User: What chemical problem does this site on chorismate mutase from Permianibacter aggregans pose for an 88-residue minibinder? Here are the sequences.

Target: MNLDVLRQQIDQLDQQIIVLLAERLAIVKAIADCKARVEDIQAYERLLPMLAARKVMAEAHQLDGDFVARLFEQIAQHAMTLQRERMAAGGKQPQPSEKPTVYSCSGCSSAAQLANDVAVSLDREGMATMSCIAGVGGDVKSLVRKATAGKPILAIDGCALACVRKSLQRHGVKPDAHVVLSELGVGKRQHQSYTSEESLRVRAQLIPVVQQLASTHGT

Starting binder: GKTYKLSEETKKLLSRVIKKSQKYIKKQTIKGKMNKEDNEIMDMLVFLMAIRYMSENGLPMTKKIVEKALKVLEELAKIIEENPEDFQ

The two are predicted to dock like this:
């Protein structure tokens, strides 16, 4: 069997994967039509066990669980975004604007990369609004104003240097919750990524923290 | 293919163990310090949450998955039983 035939077989499989993703998306849109409120999309407690189950299933098929968990995380995040857009177009009430603001570490270590990716996930999934710590650290007027506006703040640092907390502190801002991932069992490794186990642990730990911040200030 | 189910007794134990473990982990997370044992409990908790999700949604479980699920469930239940103050 020559290389051109193998490449054609890959192209055919990729076409089947695309069709399955389109079919999945159609079901996701139908689910959104059944939901009464936007916050039903944001029942994040279901997402964590679903991703963990996809990892278990992948490993049972001799696939890399880290790879498959990351793949389904992206698929689920995209699906939730489309559900929010579809419900908004249908005139359903949007989520209140009192979500906590999240700031993350911007370094290159595994812990810093995880801090950033979790903050992005919280934003894409509608649990928090991510803002730019580099702008706060660089004294950018509009971003400092956002940080001092009185919204609840979650600060996610990768290590004990606490660059996120210190950047906020320069402007008299104390985060309502502060998390240091190296103290929560995330290894600090240079030039390497975090594992799916580290990601799932951190997500499981931070979801109730974010939910508590939203409920405390969502009056 | 051949699939396996959890007994109703096992499902009840699974729900209780997950609930107590979630409460414990939330408490440890709020304190801001997680030791090695807490991380091991967290890994067991995340795995058991996956098993509950698969069971509740009728997803196929192999013999190997169910055997691991029973082993992890027994281990975490034992930790809870031996440390009742921590898992109140």
């Amino acid at each position: 069997m020559n290389l051109d035939v193998l490449r054609q077989q890959i192209d055919q499989l990729d076409q089947q994967i695309i069709v399955l993703l389109a079919e999945r998306l159609a079901i996701v849109k139908a689910i959104a039509d059944c939901k009464a409120r936007v916050e039903d999309i944001q029942a994040y407690e279901r997402l964590l066990p679903m991703l963990a189950a996809r990892k278990v299933m992948a490993e049972a098929h001799q696939l890399d669980g880290d790879f498959v968990a990351r793949l389904f995380e992206q698929i689920a995040q995209h699906a939730m975004t489309l559900q929010r857009e579809r419900m908004a177009a249908g005139g359903k009430q949007p989520q209140p604007s009192e979500k906590p603001t999240v700031y993350s570490c911007s370094g290159c270590s595994s812990a810093a990369q995880l801090a950033n990716d979790v903050a992005v996930s919280l934003d894409r999934e509608g649990m928090a609004t991510m803002s730019c710590i580099a702008g706060v650290g660089g004294d950018v007027k509009s971003l400092v104003r956002k940080a001092t506006a009185g919204k609840p703040i979650l600060a996610i640092d990768g290590c004990a240097l606490a660059c996120v907390r210190k950047s906020l502190q320069r402007h008299g801002v104390k985060p309502d919750a502060h998390v240091v991932l190296s103290e929560l069992g995330v290894g600090k490794r240079q030039h390497q990524s975090y594992t799916s186990e580290e990601s799932l642990r951190v997500r499981a730990q931070l979801i109730p923290v974010v939910q508590q911040l939203a409920s405390t200030h969502g009056t | 293919g051949k699939t396996y189910k959890l007994s109703e007794e096992t499902k009840k134990l699974l729900s209780r163990v997950i609930k107590k473990s979630q409460k414990y982990i939330k408490k440890q997370t709020i304190k801001g310090k997680m030791n090695k044992e807490d991380n091991e409990i967290m890994d067991m908790l995340v795995f058991l949450m996956a098993i509950r999700y698969m069971s509740e949604n009728g997803l196929p479980m192999t013999k190997k998955i169910v055997e691991k699920a029973l082993k992890v469930l027994e281990e975490l239940a034992k930790i809870i039983e031996e440390n009742p103050e921590d898992f109140q």

Advisor: The site is mostly helical and mixes nonpolar side chains with charged and polar ones. A binder has to cover the greasy surface without stranding polar groups away from water. Every structure and binding effect discussed here is computed, not measured.

User: The first step combines Y53V and M54Y in the binder's second helix. Y53 rests on target R46, P49, M50 and A53, and M54 on target A53, V56 and M57. Is this variant predicted to bind worse than the starting sequence?

Advisor: Yes, far worse, with no reliable bound structure. Valine may leave a gap and tyrosine may crowd its neighbors, but their effects cannot be separated.

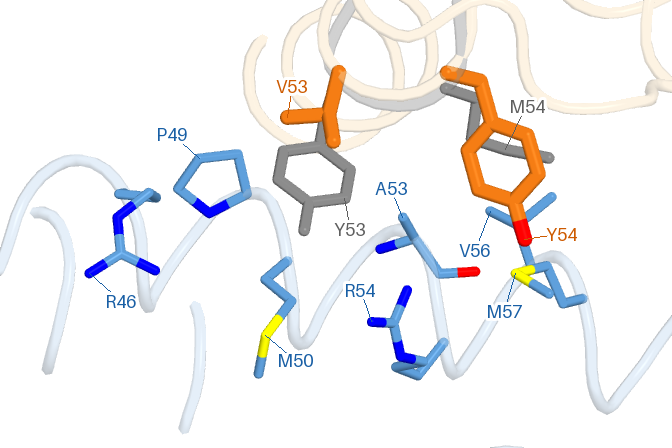
Y53V and M54Y overlaid on the earlier pose near target P49, A53 and M57, with old side chains gray, new ones orange and target residues blue. Throughout, dashed lines are the polar contacts of just the one model drawn; the text counts only contacts that most of the models share.

User: Binder M49 touches target L48 and P49, and binder A50 touches target A52 and A53. Do M49W and A50I make a weaker binder?

Advisor: Yes, a much weaker one by prediction, and its placement is uncertain. Both mutations add bulk, perhaps more than these close-lying helices can accommodate.

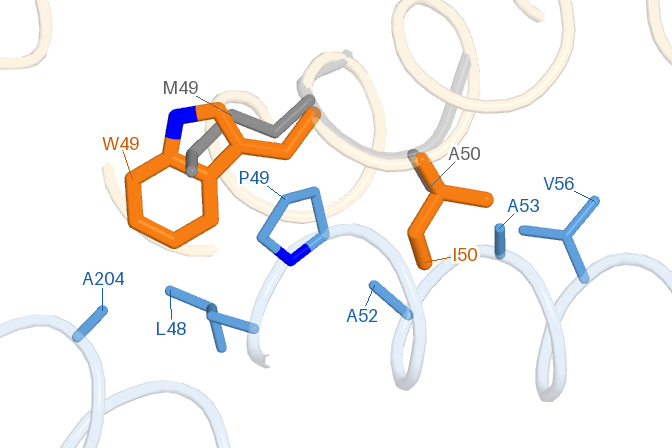
M49W and A50I overlaid on the earlier pose beside target L48, P49, A52 and A53.

User: Binder K2 has no lasting target contact, while Y53 covers target R46, P49, M50 and A53. Are K2E and Y53F likely to hurt the interaction?

Advisor: No, they should help, and this becomes the parent sequence, the best so far, on which further mutations are made. F53 keeps the same partners and E2 stays clear of the target. Shedding a hydroxyl may suit this largely nonpolar patch, though neither mutation is tested alone.

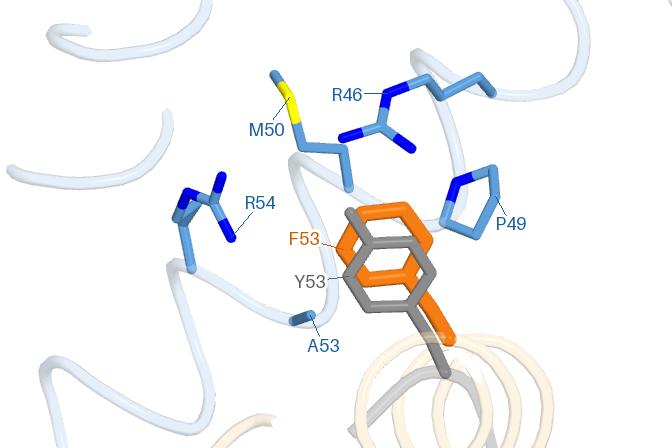
Y53F beside target R46, P49, M50 and A53.

User: Binder N39 only grazes target L184, G185 and R201. Determine whether N39D retains, exceeds or falls short of the parent's binding.

Advisor: It is predicted to fall short, so N39 stays. Aspartate grazes the same residues and forms no salt bridge with the arginine. The contacts do not explain the drop.

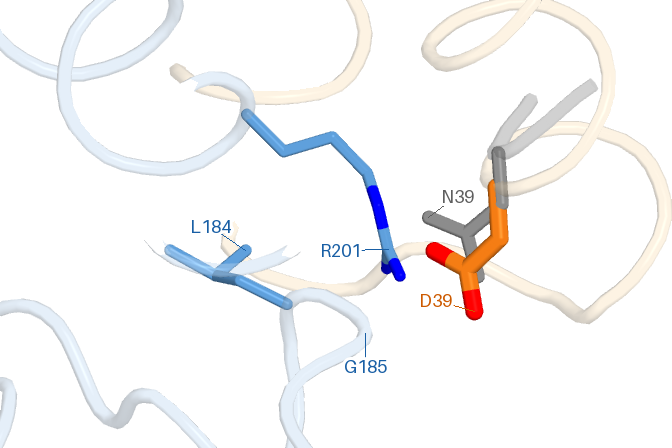
N39D near target L184, G185 and R201.

User: Binder F47 and M54 both lean on target V56, and M54 also meets target A53 and M57. Do F47M and M54Q improve affinity?

Advisor: No, predicted affinity drops sharply, and no convincing complex emerges. Losing a rigid ring or placing a polar amide against nonpolar side chains could each be responsible.

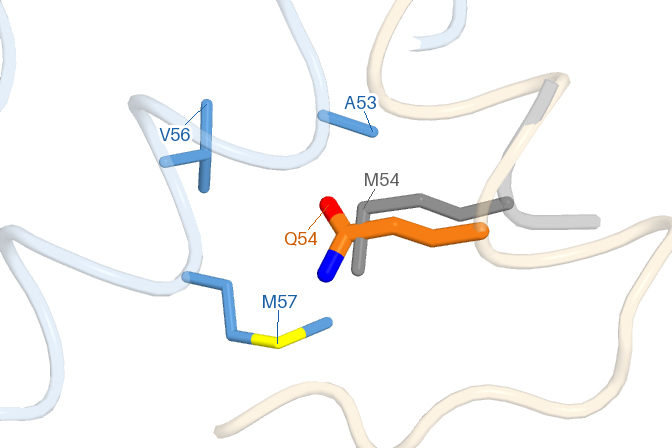
M54Q beside target A53, V56 and M57.

User: Binder F53 lies across target R46, P49, M50 and A53. Is the F53H variant worse at binding than the parent?

Advisor: Yes, far worse in the model, which cannot place it with confidence. Histidine is aromatic but smaller and more polar, suggesting that this patch needs a broad, hydrophobic ring.

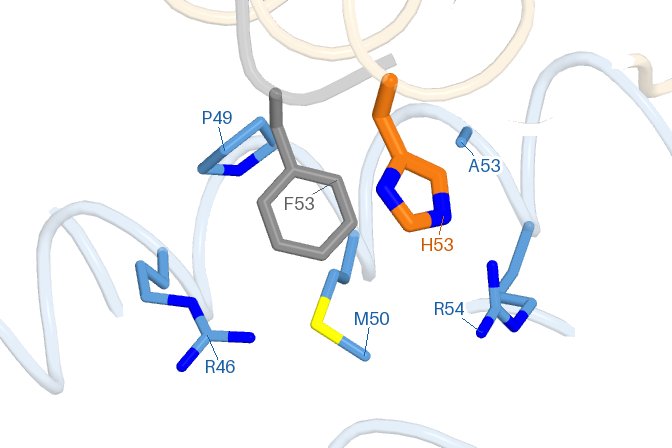
F53H beside target R46, P49, M50 and A53.

User: Binder A50 sits against target A52 and A53. Does A50G weaken binding?

Advisor: No, predicted binding is about unchanged, and the parent keeps alanine. Glycine only brushes target P49, A52 and A53, so the methyl group apparently contributes little.

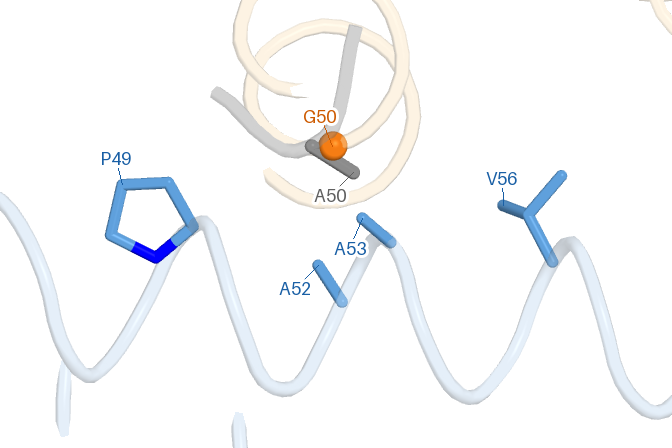
A50G facing target P49, A52 and A53.

User: Binder V46 contacts target L200. Is V46I likely to hurt the interaction?

Advisor: No, it should help greatly, and it joins the parent sequence. I46 reaches target R201 and A204 as well as L200. Binder M42 gives up target A204, while binder M34 gains target Q205. The extra carbon probably fills space that valine leaves open.

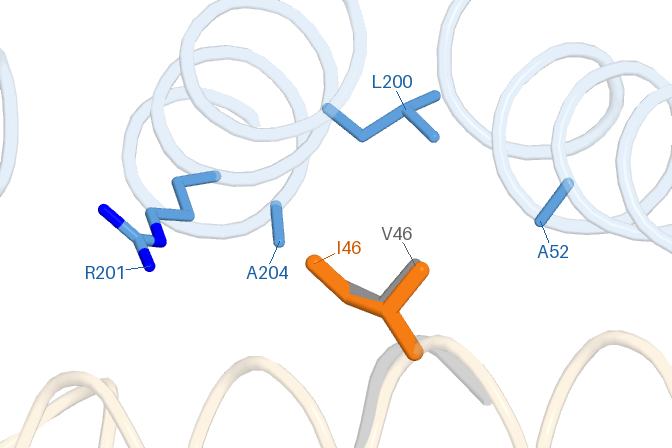
V46I among target L200, R201 and A204.

User: In the parent, T29 of the binder's first helix nestles against target Q205 and hydrogen-bonds to it. Does T29H retain, exceed or fall short of the parent's binding?

Advisor: It falls far short in the prediction. Histidine keeps a hydrogen bond to Q205 and reaches target L184 and V209, but binder K26, M34 and I46 lose their contacts with target P208, Q205 and A204, respectively. The larger side chain may push the binder out of position.

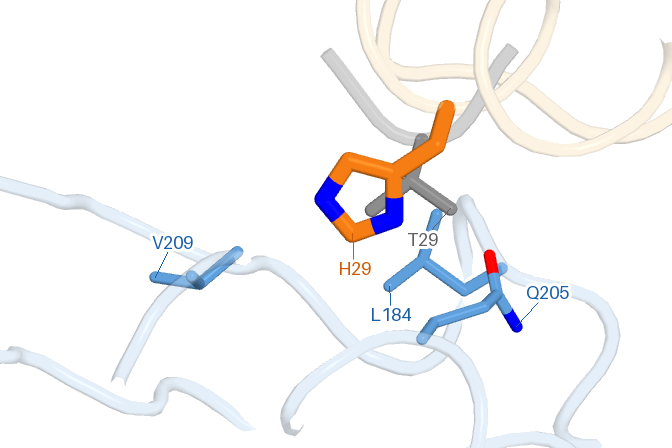
T29H near target L184, Q205 and V209.

User: Does T29L, replacing that same partner of target Q205, improve affinity?

Advisor: No, computed affinity drops steeply. Leucine touches Q205 without a hydrogen bond. Binder M42 regains target A204, but binder K26 leaves target P208, and binder M34 loses target L184 and its backbone hydrogen bond to target E183. Since histidine keeps the Q205 bond and also fares poorly, bulk looks like the shared problem. T29 stays.

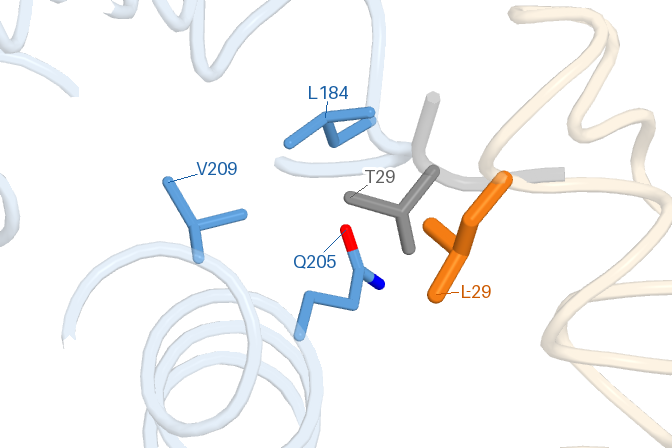
T29L near target L184, Q205 and V209.

User: K33, in a binder loop, makes only glancing contact with target E183 and L184. Is the K33R variant worse at binding than the parent?

Advisor: No, it is predicted to be better and is carried forward. R33 forms a salt bridge with target E183. The charge is unchanged, so arginine's reach and its flat group of hydrogen-bond donors probably make the difference.

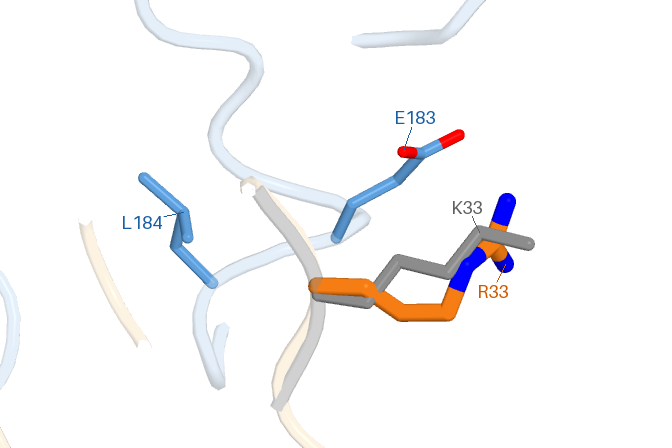
K33R beside target E183 and L184.

User: Binder N39 now rests on target R201, and binder E82 has no consistent target contact. Do N39I and E82K make a weaker binder?

Advisor: No, modelled binding is about the same, so the parent stands. I39 touches target G185 and R201, while K82 stays off the interface. The added contact brings no evident gain, unless the mutations offset each other.

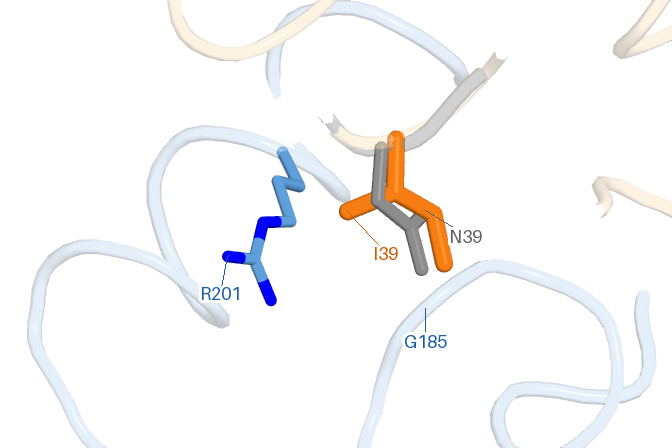
N39I beside target G185 and R201.

User: Binder D43 forms a salt bridge with target R201. Is D43W likely to hurt the interaction?

Advisor: Yes, it likely hurts badly, leaving no trustworthy binding arrangement. Tryptophan removes the arginine's charge partner and adds a large ring, and either could be costly.

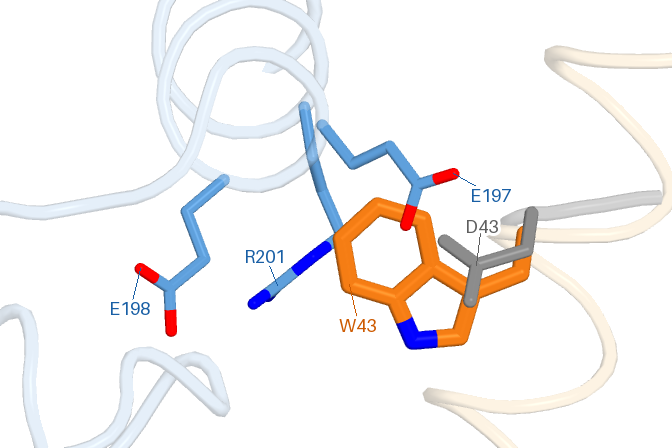
D43W near target E197, E198 and R201.

User: Binder I25 skims target Q205, and binder R33 pairs with target E183. Determine whether I25V with R33L retains, exceeds or falls short of the parent's binding.

Advisor: It is expected to fall far short. Neither new residue holds a target contact. Binder M34 loses target E183 and L184, and target A204 passes from binder I46 to M42. Losing the salt bridge plausibly loosens the loop, though I25V may share the blame.

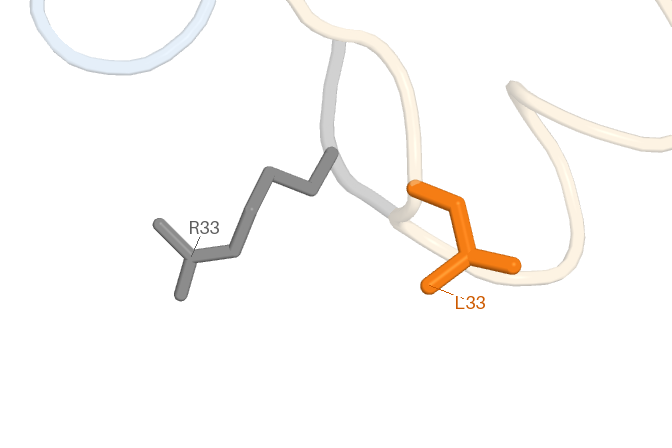
R33L with the old binder overlaid on the new pose, where no target residue is close enough to be drawn.

User: Binder M34 has a backbone hydrogen bond to target E183 and touches target L184 and Q205, while binder M42 lies on target R201 and Q205. Do M34K and M42F improve affinity?

Advisor: No, predicted affinity drops heavily. F42 keeps both partners, but K34 disengages. Binder I65 gains target A60, while binder K26, R33 and I46 lose target P208, E183 and A204, respectively. Charged lysine may be a poor anchor against leucine, or the new ring may displace the loop.

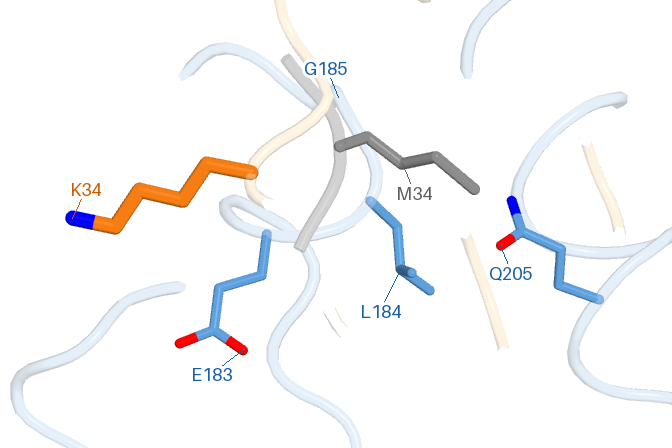
M34K near target E183, L184 and Q205.

User: Which design comes out best overall?

Advisor: The one carrying K2E, K33R, V46I and Y53F. It has a confidently modelled interface and is predicted to bind far better than the start.

Final binder: GETYKLSEETKKLLSRVIKKSQKYIKKQTIKGRMNKEDNEIMDMLIFLMAIRFMSENGLPMTKKIVEKALKVLEELAKIIEENPEDFQ

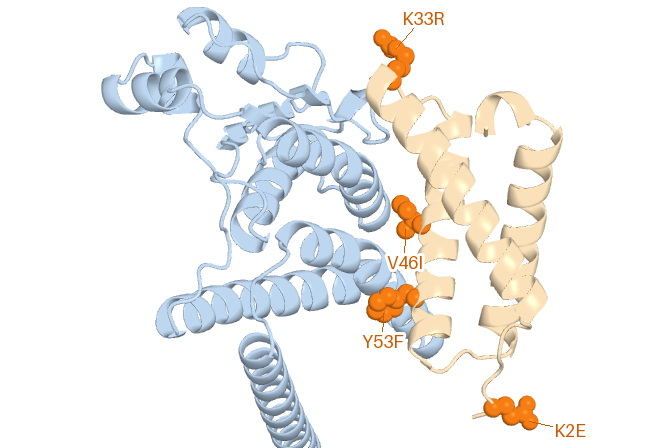
The final complex, with the target pale blue, the binder pale orange and the side chains that differ from the start as orange spheres.

User: What does this target want from a binder?

Advisor: The predictions favor a closely fitted nonpolar face on the binder's second helix. Position 53 suits a hydrophobic aromatic ring over target P49, M50 and A53, and position 46 suits isoleucine against target L200, R201 and A204. Binder F47, M49 and M54 extend that face and position 50 stays small, though the evidence against replacing those three or enlarging A50 comes from paired mutations.

Beside that face, the predictions favor binder R33 paired with target E183, binder D43 paired with target R201, and compact binder T29 against target Q205, with binder M34 and M42 packed nearby. They argue against bulk at binder position 29, aspartate at 39, histidine at 53, and trading either salt bridge for a hydrophobic side chain.